Mutating a minibinder against a DUF4307 domain-containing protein

The target was a DUF4307 domain-containing protein from Actinomycetes: MSTMAQRGAVTWRLILATASAIGVVSVTAWYFFGQSEPTPWNKPARVDGAVVQLTYTGSECRDGARADVDEDPKRVTITVRETVRAMSCSDVGVSYDIHVRLDAPLGDRELVDGACQMPKYAHYIVCGQNKTTVEPISR

The starting minibinder was: QPPEEPYAVRKKNGTPLLFIKRGKRVTRLGRASEEEYNDLKSKGQSDDNLPPDVQQFADKFYYLD

Folding the sequences together gives this model.
């Protein structure tokens, strides 16, 4: 025969288990989905056929970076995303290189900085240079 | 040891900031005096003549008050 104390203990165990599962899911989601920030890249980009060489100025405490590429028949949009896992990394910027391989040579397609399309970065002076974003790779 | 390249860049509010570039690293040193800004401007090391990495880093501070 169940008592009030036994029913309360079972209910309390279920509440604690559910809260723990929600906590784990929340931390896991934060880890995978909340960690990268777009950042403009420096102009001009250097291009050799399908290879795009970019630099950008990122955090001294960078954990990683990637380039998200969207290729259309008239346009290639490259968005650099940086992951910073340390706390505030303050007064130092570091120039990093990123090499991007396109599915096809750039050709006469427009090369666009995807971060510069965002309101947060659209006012950056490096985003005002979009029309001259391409140079041949120097030998 | 790479040479230090100083730069002075104004924020939107007009406050000059001082940066030092050493190779691939750009360090924000803080507020420059107007005399320091004018000196660097006369040497071509100001808002009009920034390397791309200095410009991009300075952009991060442009709107900060």
């Amino acid at each position: 025969m169940s008592t009030m104390a036994q029913r309360g203990a079972v209910t309390w165990r279920l509440i604690l288990a559910t809260a723990s599962a929600i906590g784990v899911v929340s931390v896991t989601a934060w880890y995978f989905f909340g960690q990268s920030e777009p950042t403009p890249w420096n102009k001009p980009a250097r291009v050799d056929g399908a290879v795009v060489q970019l630099t950008y100025t990122g955090s001294e405490c960078r954990d990683g970076a990637r380039a998200d590429v969207d290729e259309d028949p008239k346009r290639v949009t490259i968005t650099v995303r940086e992951t910073v896992r340390a706390m505030s990394c303050s007064d130092v910027g570091v120039s990093y290189d990123i090499h991007v391989r396109l599915d096809a040579p750039l050709g006469d397609r427009e090369l666009v900085d995807g971060a510069c399309q965002m309101p947060k970065y659209a006012h950056y002076i490096v985003c005002g240079q979009n029309k001259t974003t391409v140079e041949p790779i120097s030998r | 040891q790479p040479p230090e390249e100083p730069y002075a860049v104004r924020k939107k509010n007009g406050t000059p900031l001082l940066f030092i570039k050493r190779g691939k690293r750009v360090t924000r040193l803080g507020r420059a005096s107007e005399e320091e800004y004018n000196d660097l401007k006369s040497k071509g090391q100001s808002d009009d003549n920034l390397p791309p990495d200095v410009q991009q880093f300075a952009d991060k501070f442009y709107y900060l008050d």

All structures and binding effects described here were predicted by computation, and none was measured in a laboratory.

1. Y62R replaced a tyrosine in the binder's second helix that had no steady contact with the target. Predicted affinity increased, and this mutant became the template, the design on which further mutations were made. Arg62 lay against target Ile125, and neighbouring binder Tyr63 gained a contact with target Tyr124. Arginine's long hydrocarbon stem can cover a nonpolar side chain, which probably helped here.

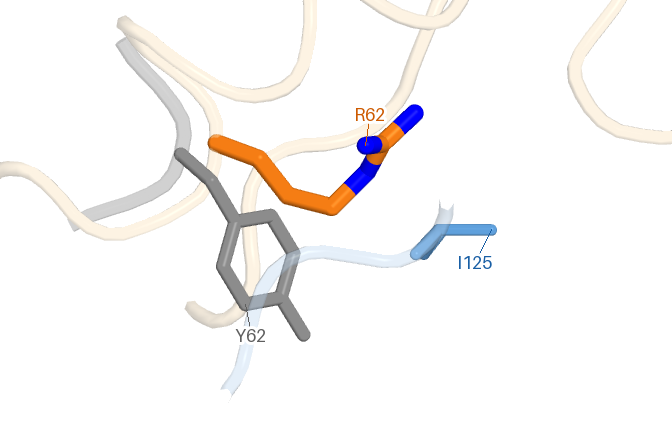
Y62R beside target Ile125, with the old side chain in gray, the new one in orange and the target in blue. Throughout, dashed lines are the polar contacts of just the one model drawn; the text counts only contacts that most of the models share.

2. Q55L changed a glutamine in the same helix that rested on target Ile125. Predicted affinity was about the same, so the template kept Gln55. The leucine touched both Ile125 and Val126 of the target. It was a reasonable chemical match for these nonpolar residues, but the added contact brought no clear benefit.

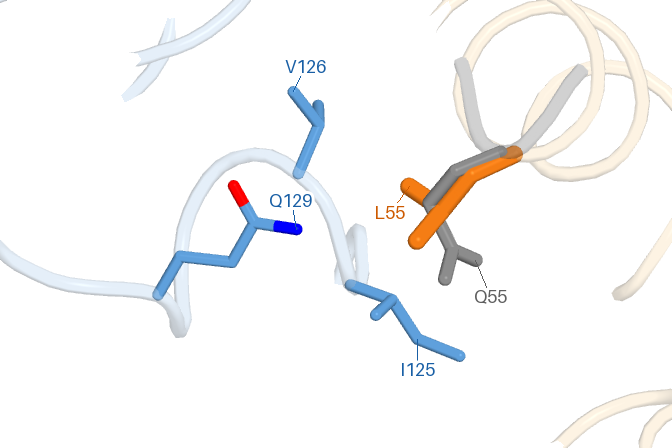
Q55L with target Ile125, Val126 and Gln129.

3. K60V+R62L exchanged two positive helix residues for nonpolar ones. Binder Lys60 had only grazed target Thr39, Thr57 and Tyr124, while Arg62 had leaned on target Ile125. The predicted effect was negative, and neither mutation was kept. Val60 just brushed target Tyr124, and Leu62 made no lasting contact. Leucine may have been too short to reach Ile125, and valine is a poor helix former, so either could have contributed.

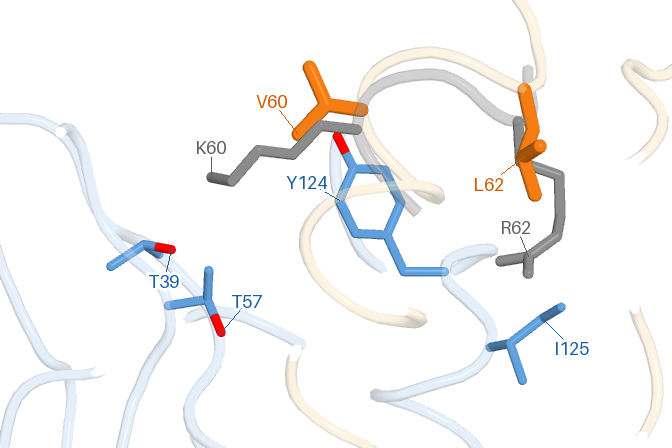
K60V+R62L with target Thr39, Thr57, Tyr124 and Ile125.

4. K24Q+P52I+F61H altered a loop and the second helix. Binder Lys24, in the loop, had formed a salt bridge with target Asp97 and lain against target Ser95, their backbones hydrogen-bonded. Pro52 had touched target Asn42, and Phe61 had no steady partner. Predicted affinity fell sharply, leaving the template unchanged. Gln24 kept the Ser95 contacts, Ile52 still met Asn42, and binder Lys60 gained a hydrogen bond to the backbone of target Thr57. The missing salt bridge was the likeliest cause, though this mutant did not isolate it.

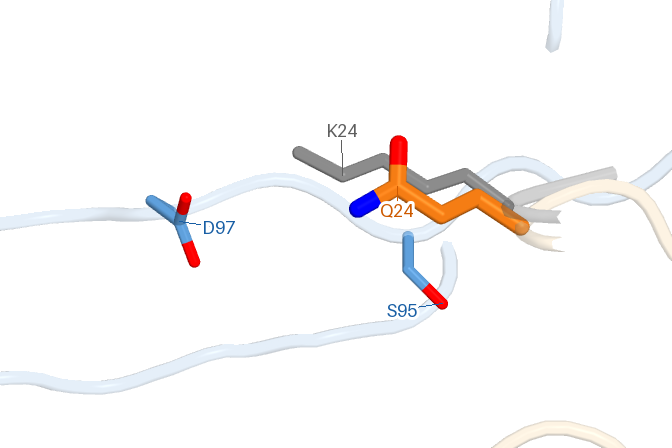
K24Q with target Ser95 and Asp97.

5. D59E+K60E placed two glutamates side by side in the helix. Binder Asp59 had nestled against target Tyr124 and Ile125 and hydrogen-bonded to the backbones of Ile125 and Val126, whereas Lys60 had made only glancing contacts. The result was a large predicted loss, and the pair was dropped. Glu59 lacked the bond to Val126, Glu60 skimmed Tyr124, and binder Gln56 lost contacts with target Tyr56 and the Thr57 backbone. Aspartate's shorter reach may have suited that stretch of backbone better, although the charge reversal at position 60 could also have mattered.

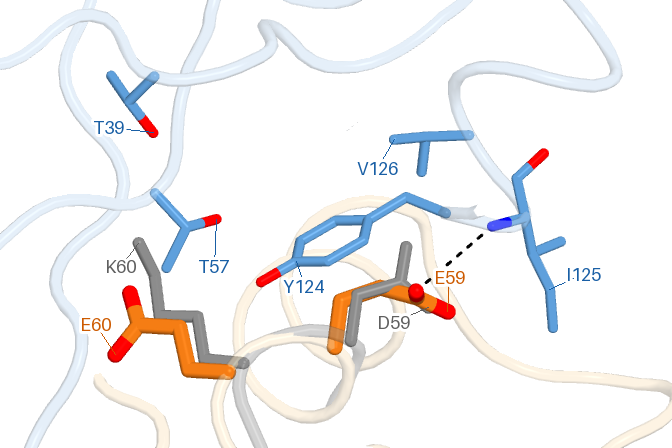
D59E+K60E with target Thr39, Thr57, Tyr124, Ile125 and Val126.

6. I20V+Q55L+F57H combined a mutation in the second strand with two in the helix. Binder Ile20 had no steady target contact, Gln55 had touched target Ile125, and Phe57 had covered target Thr57, Asp91, Val92 and Gly93. Predicted affinity rose, and all three entered the template. His57 stayed against Thr57 and Gly93 and added hydrogen bonds to the Asp91 and Gly93 backbones, while Leu55 reached target Ile125, Val126 and Gln129. Binder Lys60 bonded to the Thr57 backbone and binder Phe61 met Asp91, although binder Thr27 left Val92 and binder Arg28 lost its backbone bond to Asp91. A ring able to satisfy exposed backbone groups plausibly helped, but the credit could not be assigned to one mutation.

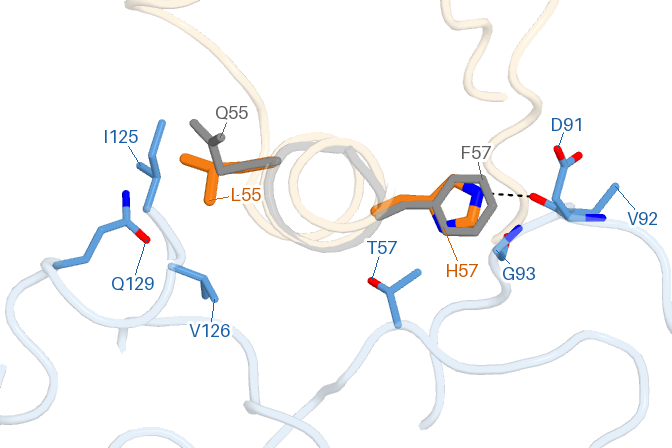
F57H+Q55L with target Thr57, Asp91, Val92, Gly93, Ile125, Val126 and Gln129.

7. K24R+D59N made conservative changes to the lysine paired with target Asp97 and the aspartate bonded to the backbone of target Ile125 and Val126. Together they were predicted to diminish binding greatly, and the template stood. The mutant could not be placed reliably on the target, so there were no contacts to explain why. Arginine's bulkier tip or asparagine's lack of charge might have been responsible.

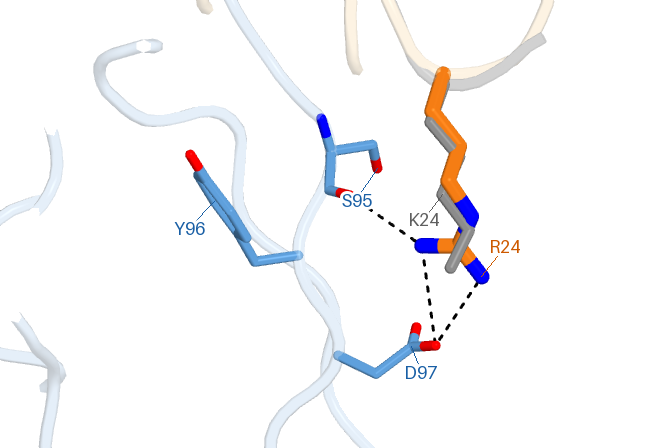
K24R with target Ser95, Tyr96 and Asp97.

8. K24Y+D53Y+Y63F replaced the partner of target Asp97 along with two other residues. The backbone of binder Asp53 had bonded to target Thr57, while Tyr63 had rested on target His123 and Tyr124 and bonded to the His123 backbone. Predicted affinity decreased steeply, and nothing was carried forward. No dependable binding arrangement emerged. Tyrosine cannot form a salt bridge and phenylalanine has no hydroxyl to donate a hydrogen bond, but these remained only possible reasons.

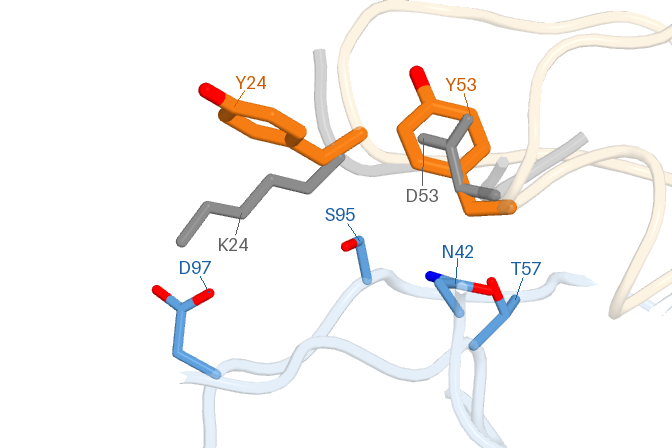
K24Y+D53Y with target Asn42, Thr57, Ser95 and Asp97.

9. R25Y+V26T+Q56H involved the third strand and the helix. Binder Arg25 had formed a salt bridge with target Glu60 and touched Val92, and Val26 had paired backbone to backbone with target Gly93. Gln56 had hydrogen-bonded to target Thr39 and the Pro40 and Thr57 backbones. The predicted effect was strongly negative, and the mutant was discarded. Its position on the target was too uncertain to trace the loss to any particular contact.

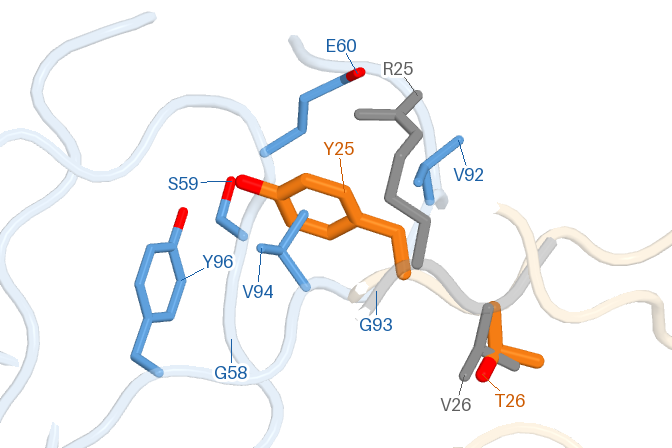
R25Y+V26T overlaid on the template's pose, near target Glu60, Val92, Gly93 and Val94.

10. In K24Q+L55I+K60L, the outgoing Lys24 had paired with target Asp97, Leu55 had touched target Ile125, Val126 and Gln129, and Lys60 had bonded to the backbone of target Thr57. Predicted affinity fell far below that of the template, which was retained. The salt bridge disappeared, Ile55 missed Gln129, and Leu60 only grazed target Tyr124, though binder Thr27 regained target Val92. A second large predicted loss involving K24Q added to the suspicion that the salt bridge mattered.

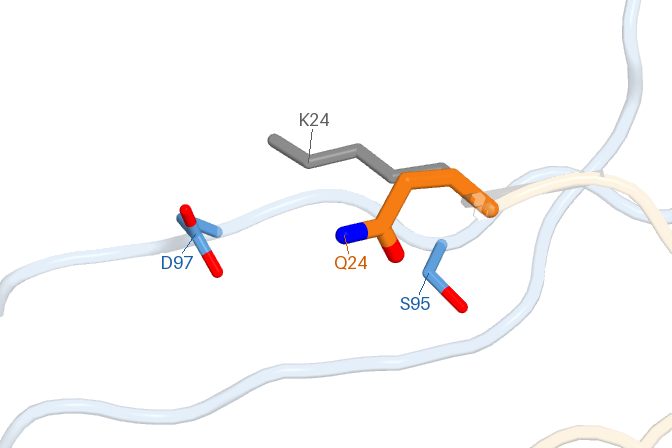
K24Q next to target Ser95 and Asp97.

11. H57V+Y63T swapped two binder rings for small branched side chains. His57 had hydrogen-bonded to the target backbone at Asp91 and Gly93, and Tyr63 had done so at His123. A large predicted loss followed, and both rings stayed in the template. Val57 and Thr63 made only faint contact with their old sites, and binder Asp53 lost its bond to target Thr57. Both replacements seemed too short to supply the same packing and hydrogen bonds.

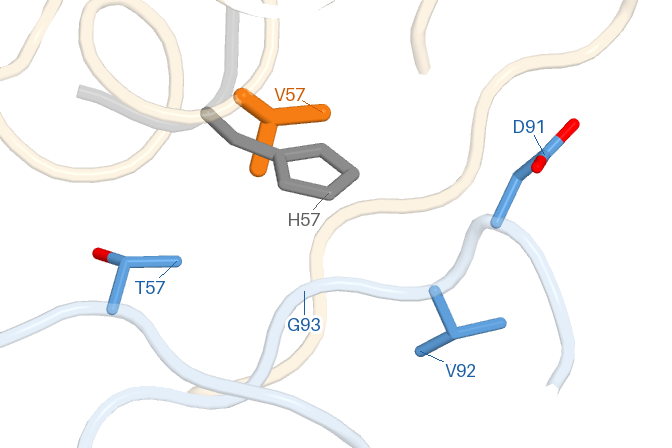
H57V with target Thr57, Asp91, Val92 and Gly93.

12. R25Y+V26A+Y63W changed the arginine paired with target Glu60, the valine alongside target Gly93, and the tyrosine on target His123 and Tyr124. The combination was predicted to diminish binding severely and was not kept. No trustworthy model of the complex resulted. Alanine favors strands less than valine does, and tryptophan might not have fitted the tyrosine's site, but neither idea could be checked against contacts.

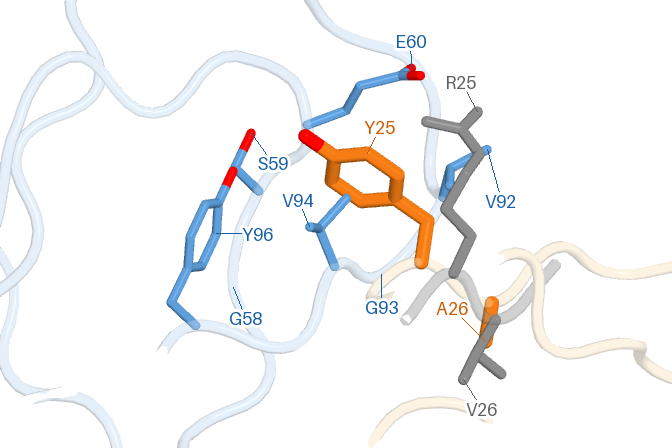
R25Y+V26A overlaid on the template's pose, near target Glu60, Val92, Gly93 and Val94.

13. D53Q+Q56L+H57I altered three helix residues that all contacted target Thr57, with His57 also bonding to the backbone of target Asp91 and Gly93. Predicted affinity decreased greatly, so the template held. Gln53 preserved its backbone bond, and Leu56 traded hydrogen bonds for packing against target Pro40, Tyr56, Thr57 and Tyr124. Ile57 hardly engaged the target, much like valine before it, suggesting that branched aliphatic residues suited this position poorly.

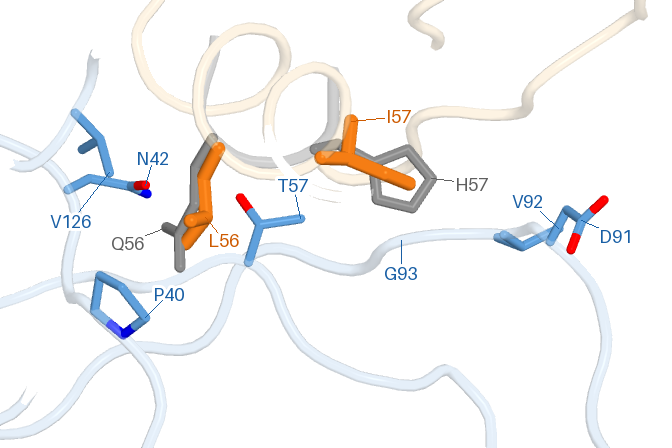
Q56L+H57I with target Pro40, Asn42, Thr57, Asp91, Val92, Gly93 and Val126.

14. L55M alone replaced the leucine that spanned target Ile125, Val126 and Gln129. Predicted affinity fell, and leucine stayed. Met55 touched only Ile125, while binder Thr27 picked up target Val92. Reduced coverage was probably not the whole reason, since glutamine had also touched only Ile125 and had matched leucine in mutant 2. Methionine may simply have fitted this surface less well.

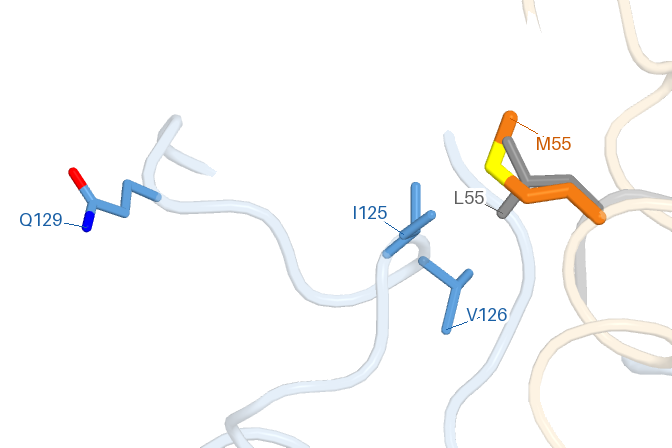
L55M with target Ile125, Val126 and Gln129.

15. K24S+D53H removed the lysine that engaged target Ser95 and Asp97 and the aspartate whose backbone bonded to target Thr57. The predicted effect was heavily negative, and the template was unchanged. Ser24 retained only its backbone bond to Ser95. His53 kept the Thr57 bond and leaned on Ser95, while binder Leu55 slipped off target Val126. Intact backbone bonds apparently could not compensate for leaving Asp97 unpaired.

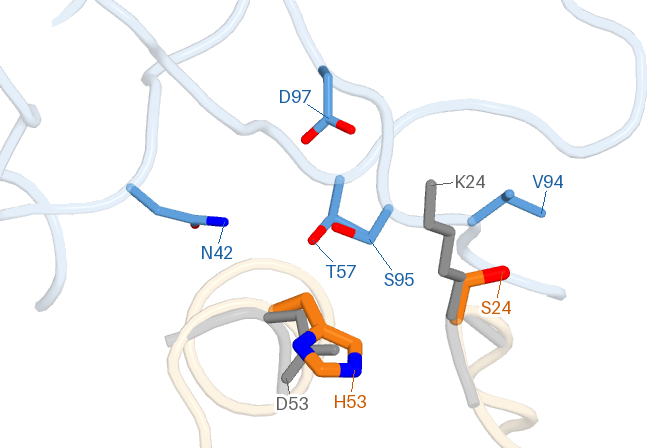
K24S+D53H with target Asn42, Thr57, Val94, Ser95 and Asp97.

16. R28D+L55M+K60R reversed the charge of a third-strand arginine that formed a salt bridge with target Asp91. It also changed the leucine on target Ile125, Val126 and Gln129 and the lysine bonded to target Thr57. The predicted loss was large, and none of these was adopted. Asp28 sat close to the equally negative Asp91, Met55 touched target Ile125 and Lys131, and Arg60 kept the Thr57 bond while adding one to target Thr39. Charge repulsion likely compounded the cost already seen for L55M.

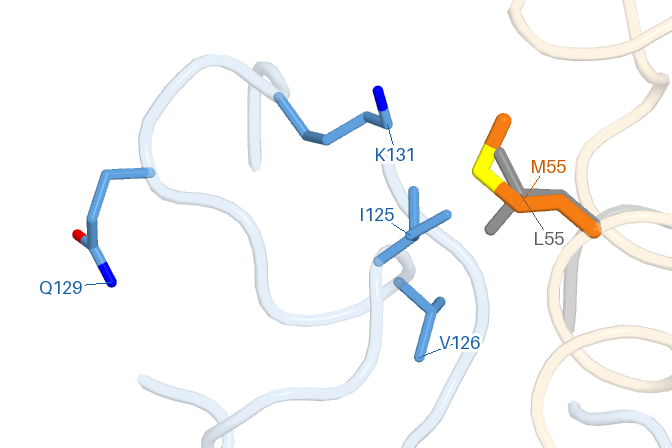
L55M with target Ile125, Val126, Gln129 and Lys131.

17. K24Q, this time on its own, replaced the lysine that lay on target Ser95 and paired with Asp97. Predicted affinity fell steeply, and the template kept Lys24. Gln24 preserved both the packing and the backbone bond at Ser95 but had no salt bridge. Elsewhere, binder Asp53 gained a bond to Ser95 and Leu55 lost target Val126. This was the clearest evidence that the charge pair mattered, and K24Q could have accounted for much of the result in mutants 4 and 10.

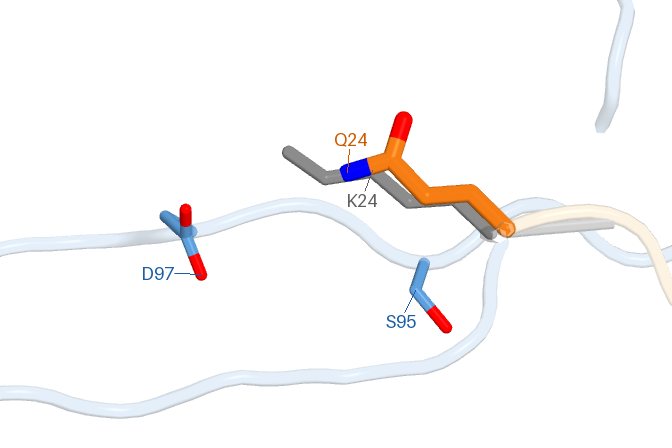
K24Q alongside target Ser95 and Asp97.

18. R25Y+D53G replaced the arginine contacting target Glu60 and Val92 and the aspartate bonded through its backbone to target Thr57. Predicted affinity was essentially unchanged, and the template remained. Tyr25 gave up the salt bridge but lay across target Val92 and Val94, the latter now also touched by binder Lys24. Gly53 kept the backbone bond, which needs no side chain. New packing may have offset the lost charge pair, suggesting that R25Y alone did not explain mutants 9 and 12.

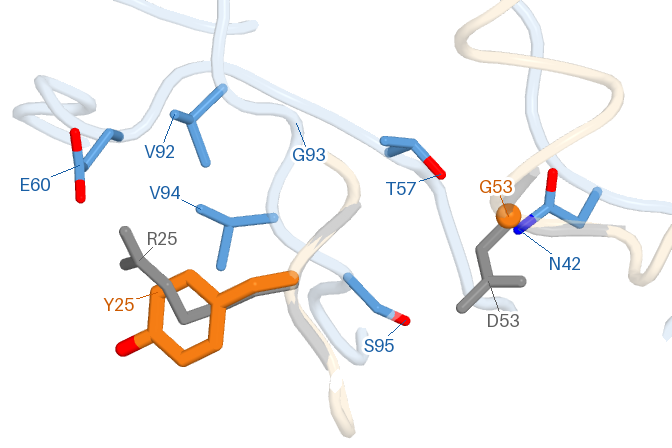
R25Y+D53G with target Asn42, Thr57, Glu60 and Val92 through Ser95.

19. V9S+Q56A changed a first-strand valine with no steady target contact and a helix glutamine that hydrogen-bonded to target Thr39, Pro40 and Thr57 and rested on Tyr56. The pair was predicted to boost binding and became the template. Ser9 made no steady contact, and Ala56 only brushed target Asn42 and Thr57. However, binder Thr27 settled on target Val92, and Arg28 packed against target Asp91 and recovered its backbone bond there. A smaller residue at position 56 may have let the third strand seat better, although a contribution from V9S could not be excluded.

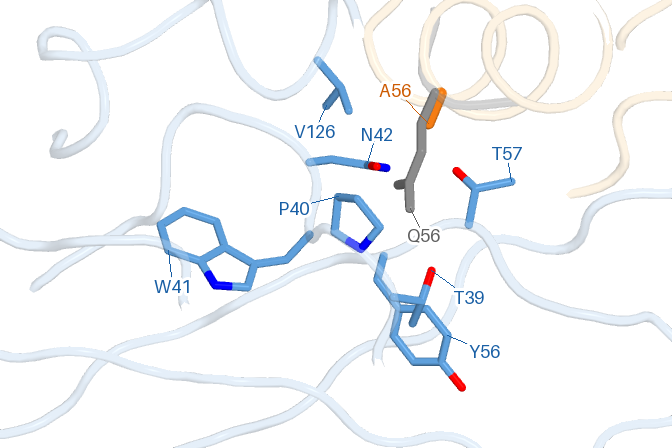
Q56A with target Thr39, Pro40, Trp41, Asn42, Tyr56, Thr57 and Val126.

The best design overall was mutant 19, carrying V9S+I20V+Q55L+Q56A+F57H+Y62R. It showed a large predicted gain over the start, and its interface was modelled with confidence. Its sequence was: QPPEEPYASRKKNGTPLLFVKRGKRVTRLGRASEEEYNDLKSKGQSDDNLPPDVLAHADKFRYLD

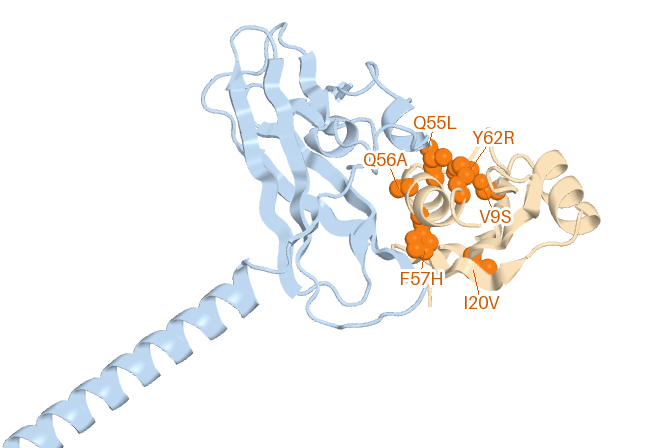
The final complex, with the target in pale blue, the binder in pale orange and the side chains that differ from the start as orange spheres.

The predictions favored a binder whose residues 24 to 28 ran along target Asp91 to Ser95, paired through backbone hydrogen bonds, with a positive side chain at each end. Lys24 facing target Asp97 was the best-supported requirement, and even arginine there fared badly in the one combination tried. Arg28 facing target Asp91 also appeared valuable. Between them, position 25 accepted arginine or tyrosine, while Val26 was replaced only in mutants with large predicted losses.

Along the binder's second helix, the predictions favored His57 bonding to the backbone of target Asp91 and Gly93, Asp59 to that of target Ile125 and Val126, and Lys60 to that of target Thr57. Binder Leu55, Arg62 and the loop residue Tyr63 covered the target's surface around His123 to Ile125, although glutamine did about as well at 55. Positions 53 and 56 could be small. Apart from those at 24, 55 and 62, these preferences were inferred from combined mutations and were less certain.

The changes to avoid, as predicted, were a neutral residue at binder position 24 and methionine at 55. More tentatively, they included a negative charge at 28, a branched aliphatic residue at 57, and replacements for Asp59 or Tyr63, even by close chemical relatives.